User: The target is a transglutaminase-like superfamily protein from Eubacteriales.

Target sequence: MMPDPWPERPDLDDYLRHDDIIDYDDPLIEEAVEQITDGLKDNISKAQAIYEFVRDQIFHSFQINATSITIKASEVLEKGHGTCYAQAHLLAALMRAAGIPCGLCYQIRKDQDDSDGKRLIVHGFNAVYIEEIGKWIRLDASRSIEEYNPSFDFEREASELEVDTQAGEHDDPVVYINPSKTIIKTLRKYDNIEDLKKNMPDKY

Starting nanobody, numbered sequentially along the chain: QLQLVESGGGLVQAGGSMRLSCAASRNIETFEVGWHRQAPGKQRELVAKIFVDDISYADSVKGRFTISRDNTKNTVYLQMNSLKVEDTAVYYCAAISIILNKEYWGQGTQVTVSS

A model of the two together, with the target as the first chain:
């Protein structure tokens, strides 16, 4: 049984704030949220639509060999790509703009791009608080970019976040209010995706 | 917001070659970019388009035209070989962001193929 996500702070309002990374006061973010959630009335439906938008419409920067590294949410939306960290920033911005508390989550996972499969790197994703369910739900928008899924399934999403502790992978149950400063520094350190890919962070 | 500027048009003899460029004012690597053309008295038609790795061509230009791009220069190209008088048209670059639900057009460049 997977442990429940543990919010860094108990006040849900802390997970609704914008800042310079989760910049949902940007007109691009506001327009996107309005379009994505048009006609939807409950938070389950809104969260699903927002999750599916990021999962399906935002390219992973490595997959397309992008020419830039995106960091803040509005930049991810404008350029249409991001690493798992940047996609988590966009998901948080869209969820918070829709009134859905959303935080940042991290795990230590095997680097799938390492030929030996031995390197461990930080994986970034999210958790959202769904009022109708009364609990935090973990979501990873960066992973399933090609497959249409007509239904929102918490157990499927949760099972894909299980870690292999025998391989050194580690799950952190904390739901953070803000993106890791260590991750942000790493994203700012490199000028291109190729160098970032070789130097993926192992700490957060 | 996004501006597109076509260049490279002009006069060319039938059988010749020409390369058009579409320079974007910012990164368009996640946009669907296409070349369209409008001959006198005809409706605008799609000639070629590129979206990430997916490329398609109109039947009338297949084998003769090649679309490509250089994302470091925010530029999309149309290489036109074995040009025919029927290729004479104003060529327009269009970029579509499905993510932003926005469509952008250049002002066009004239290509005239003389016999």

Reply: Every structure and binding outcome here is a computed prediction, not a measurement.

User: The first trial puts lysine in place of the binder's Ile99, a CDR3 residue lying against target Phe53, Gln57, Ile58 and Gly80. Does the binder hold on any differently?

Reply: Yes, it is predicted to lose much of its hold. No reliable bound arrangement emerges, probably because a charge is costly to bury in this largely nonpolar patch.

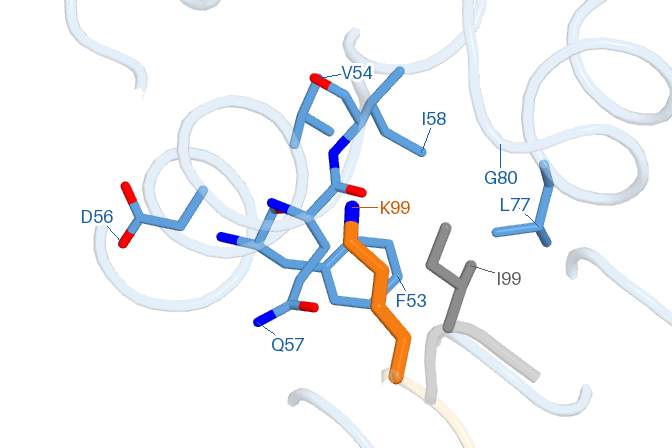
Lysine (orange) in place of binder Ile99 (gray), overlaid on the earlier pose, with target residues including Phe53, Gln57, Ile58 and Gly80 in blue. These views use one predicted model apiece and draw its polar contacts as dashes; some don't hold up in repeat predictions, and the text doesn't count them.

User: Binder Lys102, in CDR3, only grazes target Glu31. How does valine in its place affect the bound state?

Reply: The modelled bound state is about as stable as before. Valine makes no lasting target contact, suggesting that the lysine contributes little in this design. Lys102 stays.

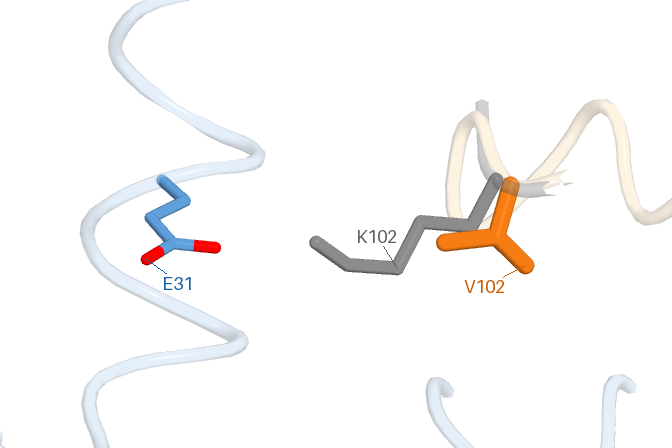
Valine in place of binder Lys102, with target Glu31.

User: Binder Leu100, also in CDR3, rests on target Leu77. How would you describe the impact of methionine in its place?

Reply: Negative, by prediction. The variant has no dependable docked position to inspect, but flexible methionine may fit this spot less snugly than branched leucine.

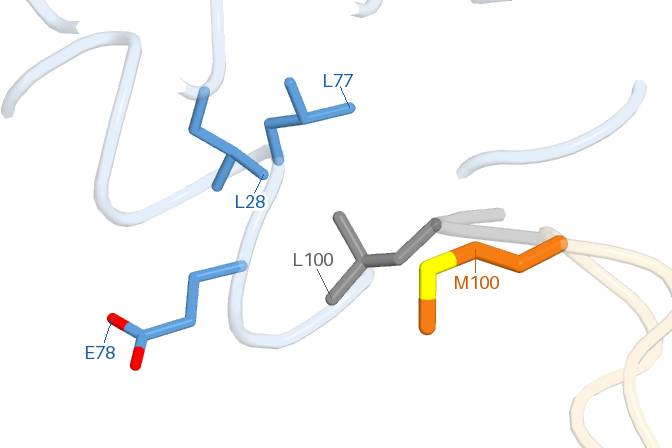
Methionine in place of binder Leu100, with target Leu28, Leu77 and Glu78.

User: With histidine in place of that same Leu100, is the binder stronger or weaker?

Reply: Much weaker, the prediction says, with no convincing complex. A polar ring is probably a poorer partner for target Leu77 than either leucine or methionine.

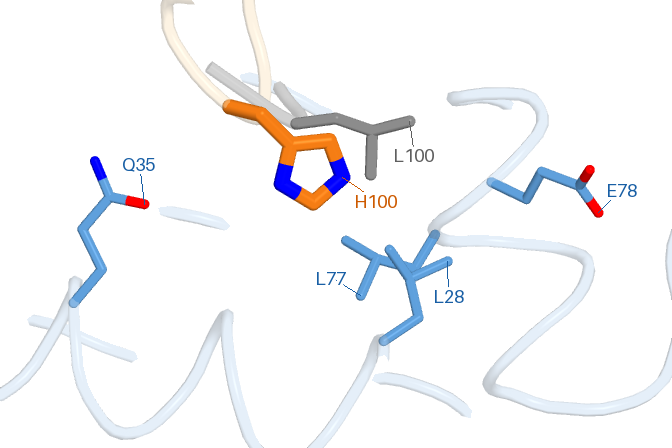
Histidine in place of binder Leu100, with target Leu28, Gln35, Leu77 and Glu78.

User: In CDR1, binder Glu29 touches target Ala66 and hydrogen-bonds to His81 and to Thr67's side chain and backbone. Is isoleucine in its place bad news?

Reply: Yes, predicted binding suffers badly, and the binder's placement becomes uncertain. Isoleucine's side chain cannot form those hydrogen bonds, which likely accounts for the loss.

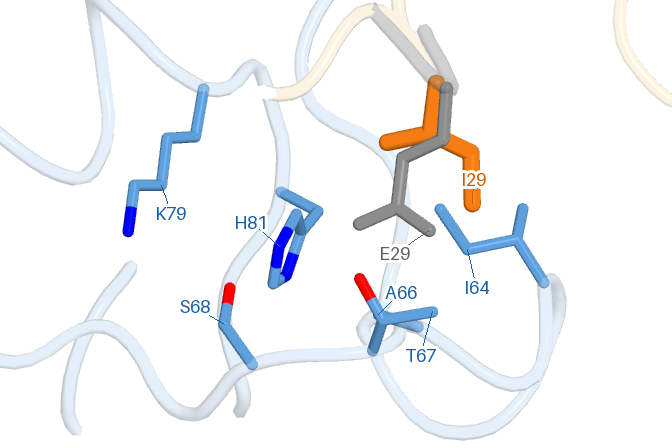
Isoleucine in place of binder Glu29, overlaid on the earlier pose, with target Ala66, Thr67 and His81.

User: If we swap in leucine in place of Glu29 instead, does the hold change?

Reply: Yes, it is expected to be far looser than in the best design so far. Again no clear binding mode appears, suggesting that a different nonpolar shape cannot make up for the missing polar group.

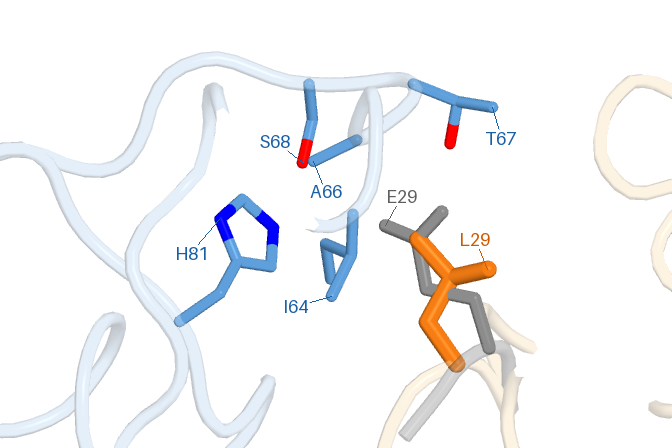
Leucine in place of binder Glu29, overlaid on the earlier pose, with target Ala66, Thr67 and His81.

User: Binder Phe31, in CDR1, just brushes target Glu78. What does glycine in its place do to the bound state?

Reply: The computed bound state is greatly destabilised, with no trustworthy arrangement. So faint a contact does not explain this. The ring may support the loop's shape, or glycine may leave the loop too flexible.

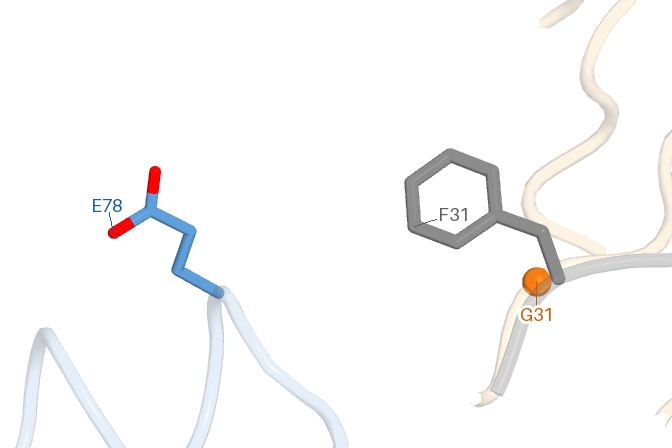
Glycine in place of binder Phe31, with target Glu78.

User: Binder Asn27, in CDR1, hydrogen-bonds to target Thr67. What is the impact of aspartate in its place?

Reply: Strongly positive, according to the prediction. Asp27 trades that hydrogen bond for a salt bridge with target Lys79, and binder Glu29 now nestles against Thr67. The gain probably comes from placing a negative charge beside the lysine with almost no change in size. This becomes the best design so far.

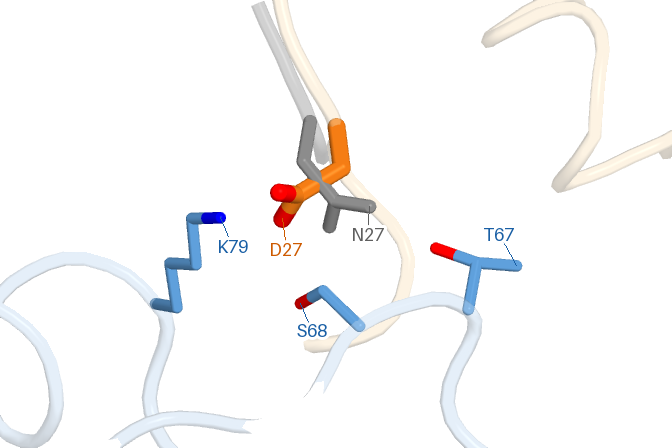
Aspartate in place of binder Asn27, with target Thr67, Ser68 and Lys79.

User: With Asp27 kept, take phenylalanine in place of binder Ser97, a CDR3 residue with no consistent target contact. Stronger or weaker?

Reply: Stronger, as modelled. The ring lies on target Gly80, where the lack of a side chain likely leaves room for a flat partner. Binder Arg26 also gains a hydrogen bond to target Glu78's backbone and binder Thr30 meets target His81, though binder Ile99 loses touch with target Ile58. Phe97 joins Asp27 in the best design so far.

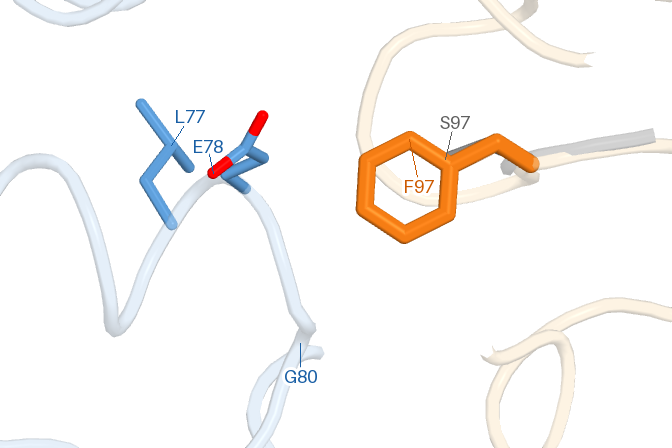
Phenylalanine in place of binder Ser97, with target Leu77, Glu78 and Gly80.

User: Binder Glu29 now sits against target Ala66 and Thr67, with hydrogen bonds to the latter's side chain and backbone. Is glutamine in its place bad news?

Reply: Yes, predicted binding suffers. Glutamine touches target Ile64 and hydrogen-bonds to the backbone of Ile64, Asn65 and Thr67, but misses Thr67's side chain. Elsewhere on the binder, Asp27's salt bridge disappears, as do the contacts Arg26 and Thr30 just gained. The neutral amide seems to settle differently and shift the loop.

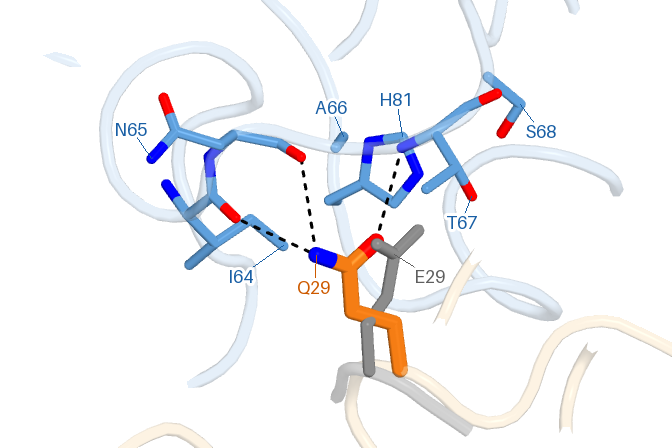
Glutamine in place of binder Glu29, with target Ile64, Asn65, Ala66 and Thr67.

User: Binder Thr30, in CDR1, fits against target Phe59, Gly80 and His81 and hydrogen-bonds to Lys79's backbone. With glutamate in its place, does the binder hold on differently?

Reply: Yes, its predicted hold is far poorer, and it finds no well-defined position. Glutamate is probably too long and too charged for this niche, and it cannot donate a hydrogen bond as threonine's hydroxyl can.

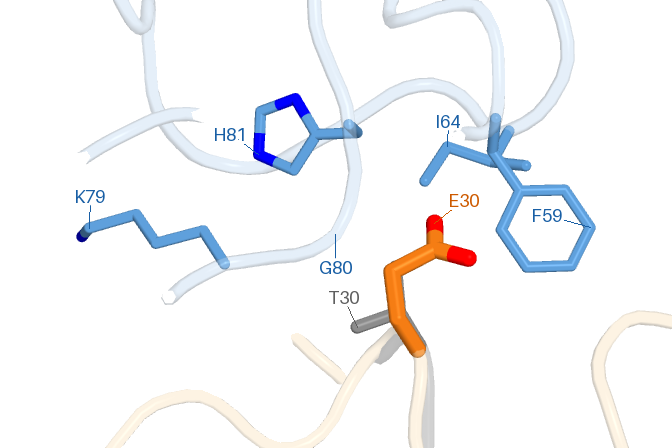
Glutamate in place of binder Thr30, overlaid on the earlier pose, with target Phe59, Lys79, Gly80 and His81.

User: Binder Ile99 currently contacts target Phe53, Gln57 and Gly80. How would you characterise the bound state with phenylalanine in its place?

Reply: Severely destabilised, in the model. The ring keeps only Gln57, while binder Leu100 loses a contact with target Leu28 and binder Arg26 loses its bond to target Glu78's backbone. Being nonpolar is apparently not enough, as the site also seems to need isoleucine's compact shape.

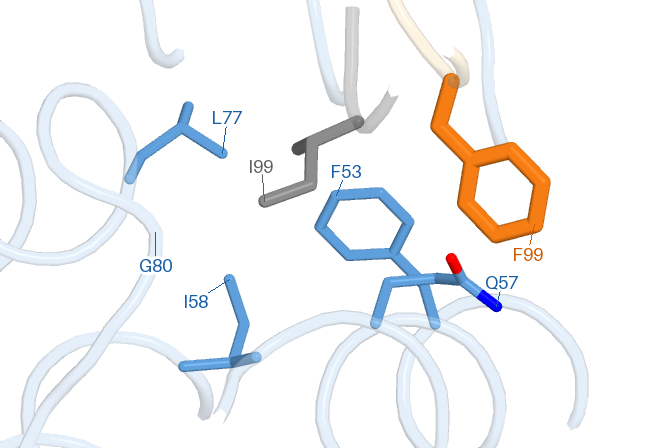
Phenylalanine in place of binder Ile99, with target Phe53, Gln57, Ile58 and Gly80.

User: What is the impact of leucine in place of binder Phe97, which covers target Gly80?

Reply: Sharply negative for predicted binding. Leucine leans on target Glu78 instead of Gly80, which supports the idea that a flat ring matters here more than greasiness alone.

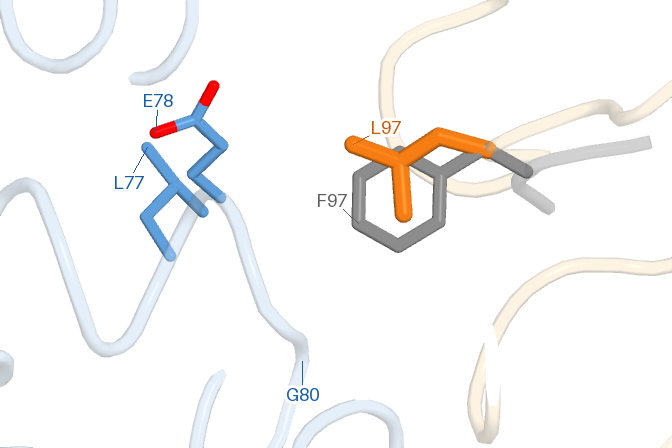
Leucine in place of binder Phe97, with target Leu77, Glu78 and Gly80.

User: Binder Arg26, in CDR1, forms a salt bridge with target Glu78 and hydrogen-bonds to its backbone. Does lysine in its place make a stronger or weaker binder?

Reply: A weaker one is predicted. Lysine keeps the salt bridge but drops the backbone bond. Binder Glu29 and Thr30 pick up contacts, yet Asp27 loses target Lys79 and Ile99 loses target Gln57. Arginine's broader head may steady the loop in a way that charge alone cannot.

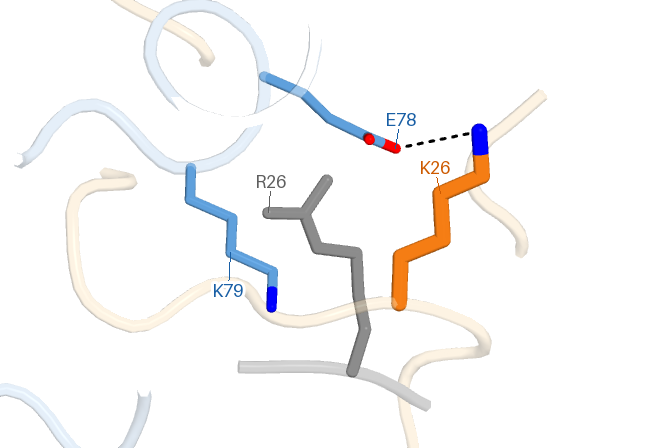
Lysine in place of binder Arg26, with target Glu78 and Lys79.

User: Binder Ile98, in CDR3, hardly reaches target Gln57. Is tyrosine in its place bad news?

Reply: No, good news: predicted binding rises. Tyrosine also only skims Gln57, so the contacts do not explain the gain, though an effect on loop shape is possible. Tyr98 is kept in the best design so far.

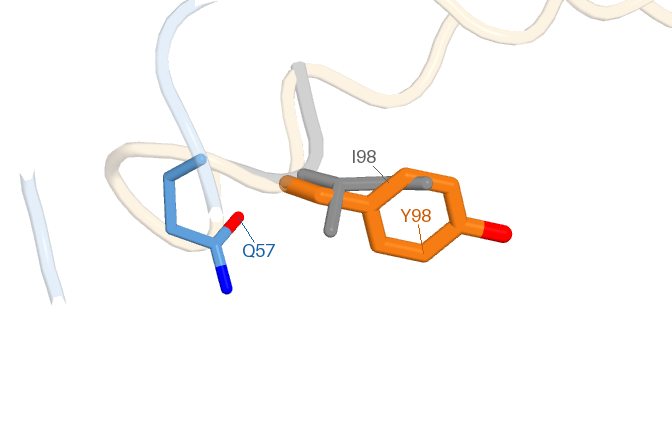
Tyrosine in place of binder Ile98, with target Gln57.

User: In this design, binder Glu29 still touches target Ala66 and hydrogen-bonds to Thr67. Does leucine in its place change the hold here?

Reply: Yes, the computed hold falls steeply. Leucine lies against target Ile64 and Ala66, but the hydrogen bonds to Thr67 are gone, along with binder Asp27's salt bridge. Nonpolar contact appears unable to replace that polar network.

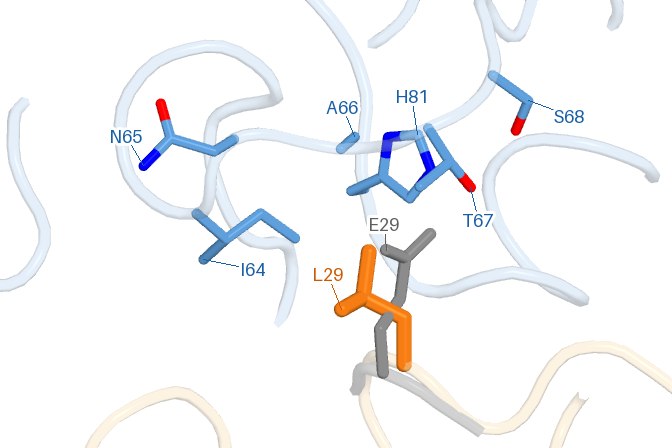
Leucine in place of binder Glu29, with target Ile64, Ala66 and Thr67.

User: Which design is best overall?

Reply: The one with aspartate in place of Asn27, phenylalanine in place of Ser97 and tyrosine in place of Ile98. It is predicted to bind far better than the start, with a confidently modelled interface.

Its sequence: QLQLVESGGGLVQAGGSMRLSCAASRDIETFEVGWHRQAPGKQRELVAKIFVDDISYADSVKGRFTISRDNTKNTVYLQMNSLKVEDTAVYYCAAIFYILNKEYWGQGTQVTVSS

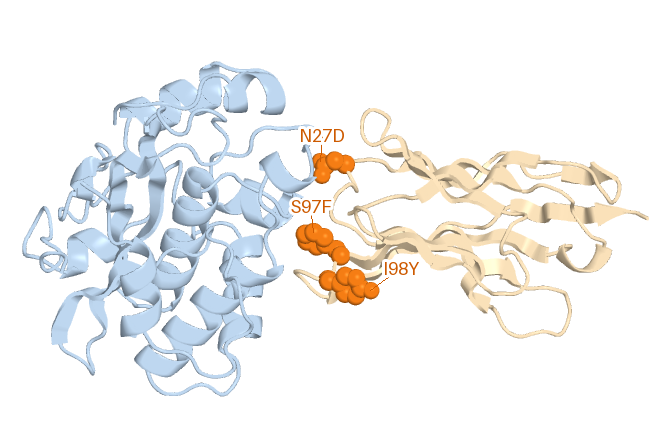
The whole final complex, with the target pale blue, the binder pale orange and the changed side chains Asp27, Phe97 and Tyr98 as orange spheres.

User: What does this target want from a binder?

Reply: In CDR1, the predictions favor precise polar contacts: arginine at 26 for target Glu78, aspartate at 27 for Lys79, glutamate at 29 for Thr67, and a small threonine at 30 for Lys79's backbone.

In CDR3, they favor well-fitted nonpolar side chains: a flat ring at 97 over target Gly80, isoleucine at 99 against Phe53, Gln57, Ile58 and Gly80, and leucine at 100 against Leu28 and Leu77. They also prefer aromatic residues at binder positions 31 and 98, despite little direct contact.

Binder Phe51 and Val52, in CDR2, rest on target Phe59 but are untested. Binder Lys102 pairs with target Glu31 in the final model, although replacing it in the starting design makes little difference.

The predictions argue against lysine at 26, uncharged replacements at 29, glutamate at 30, glycine at 31, leucine at 97, a charged or bulky residue at 99, and methionine or histidine at 100. Even conservative edits can cost predicted binding, so shape and hydrogen-bond geometry seem to matter alongside charge and polarity.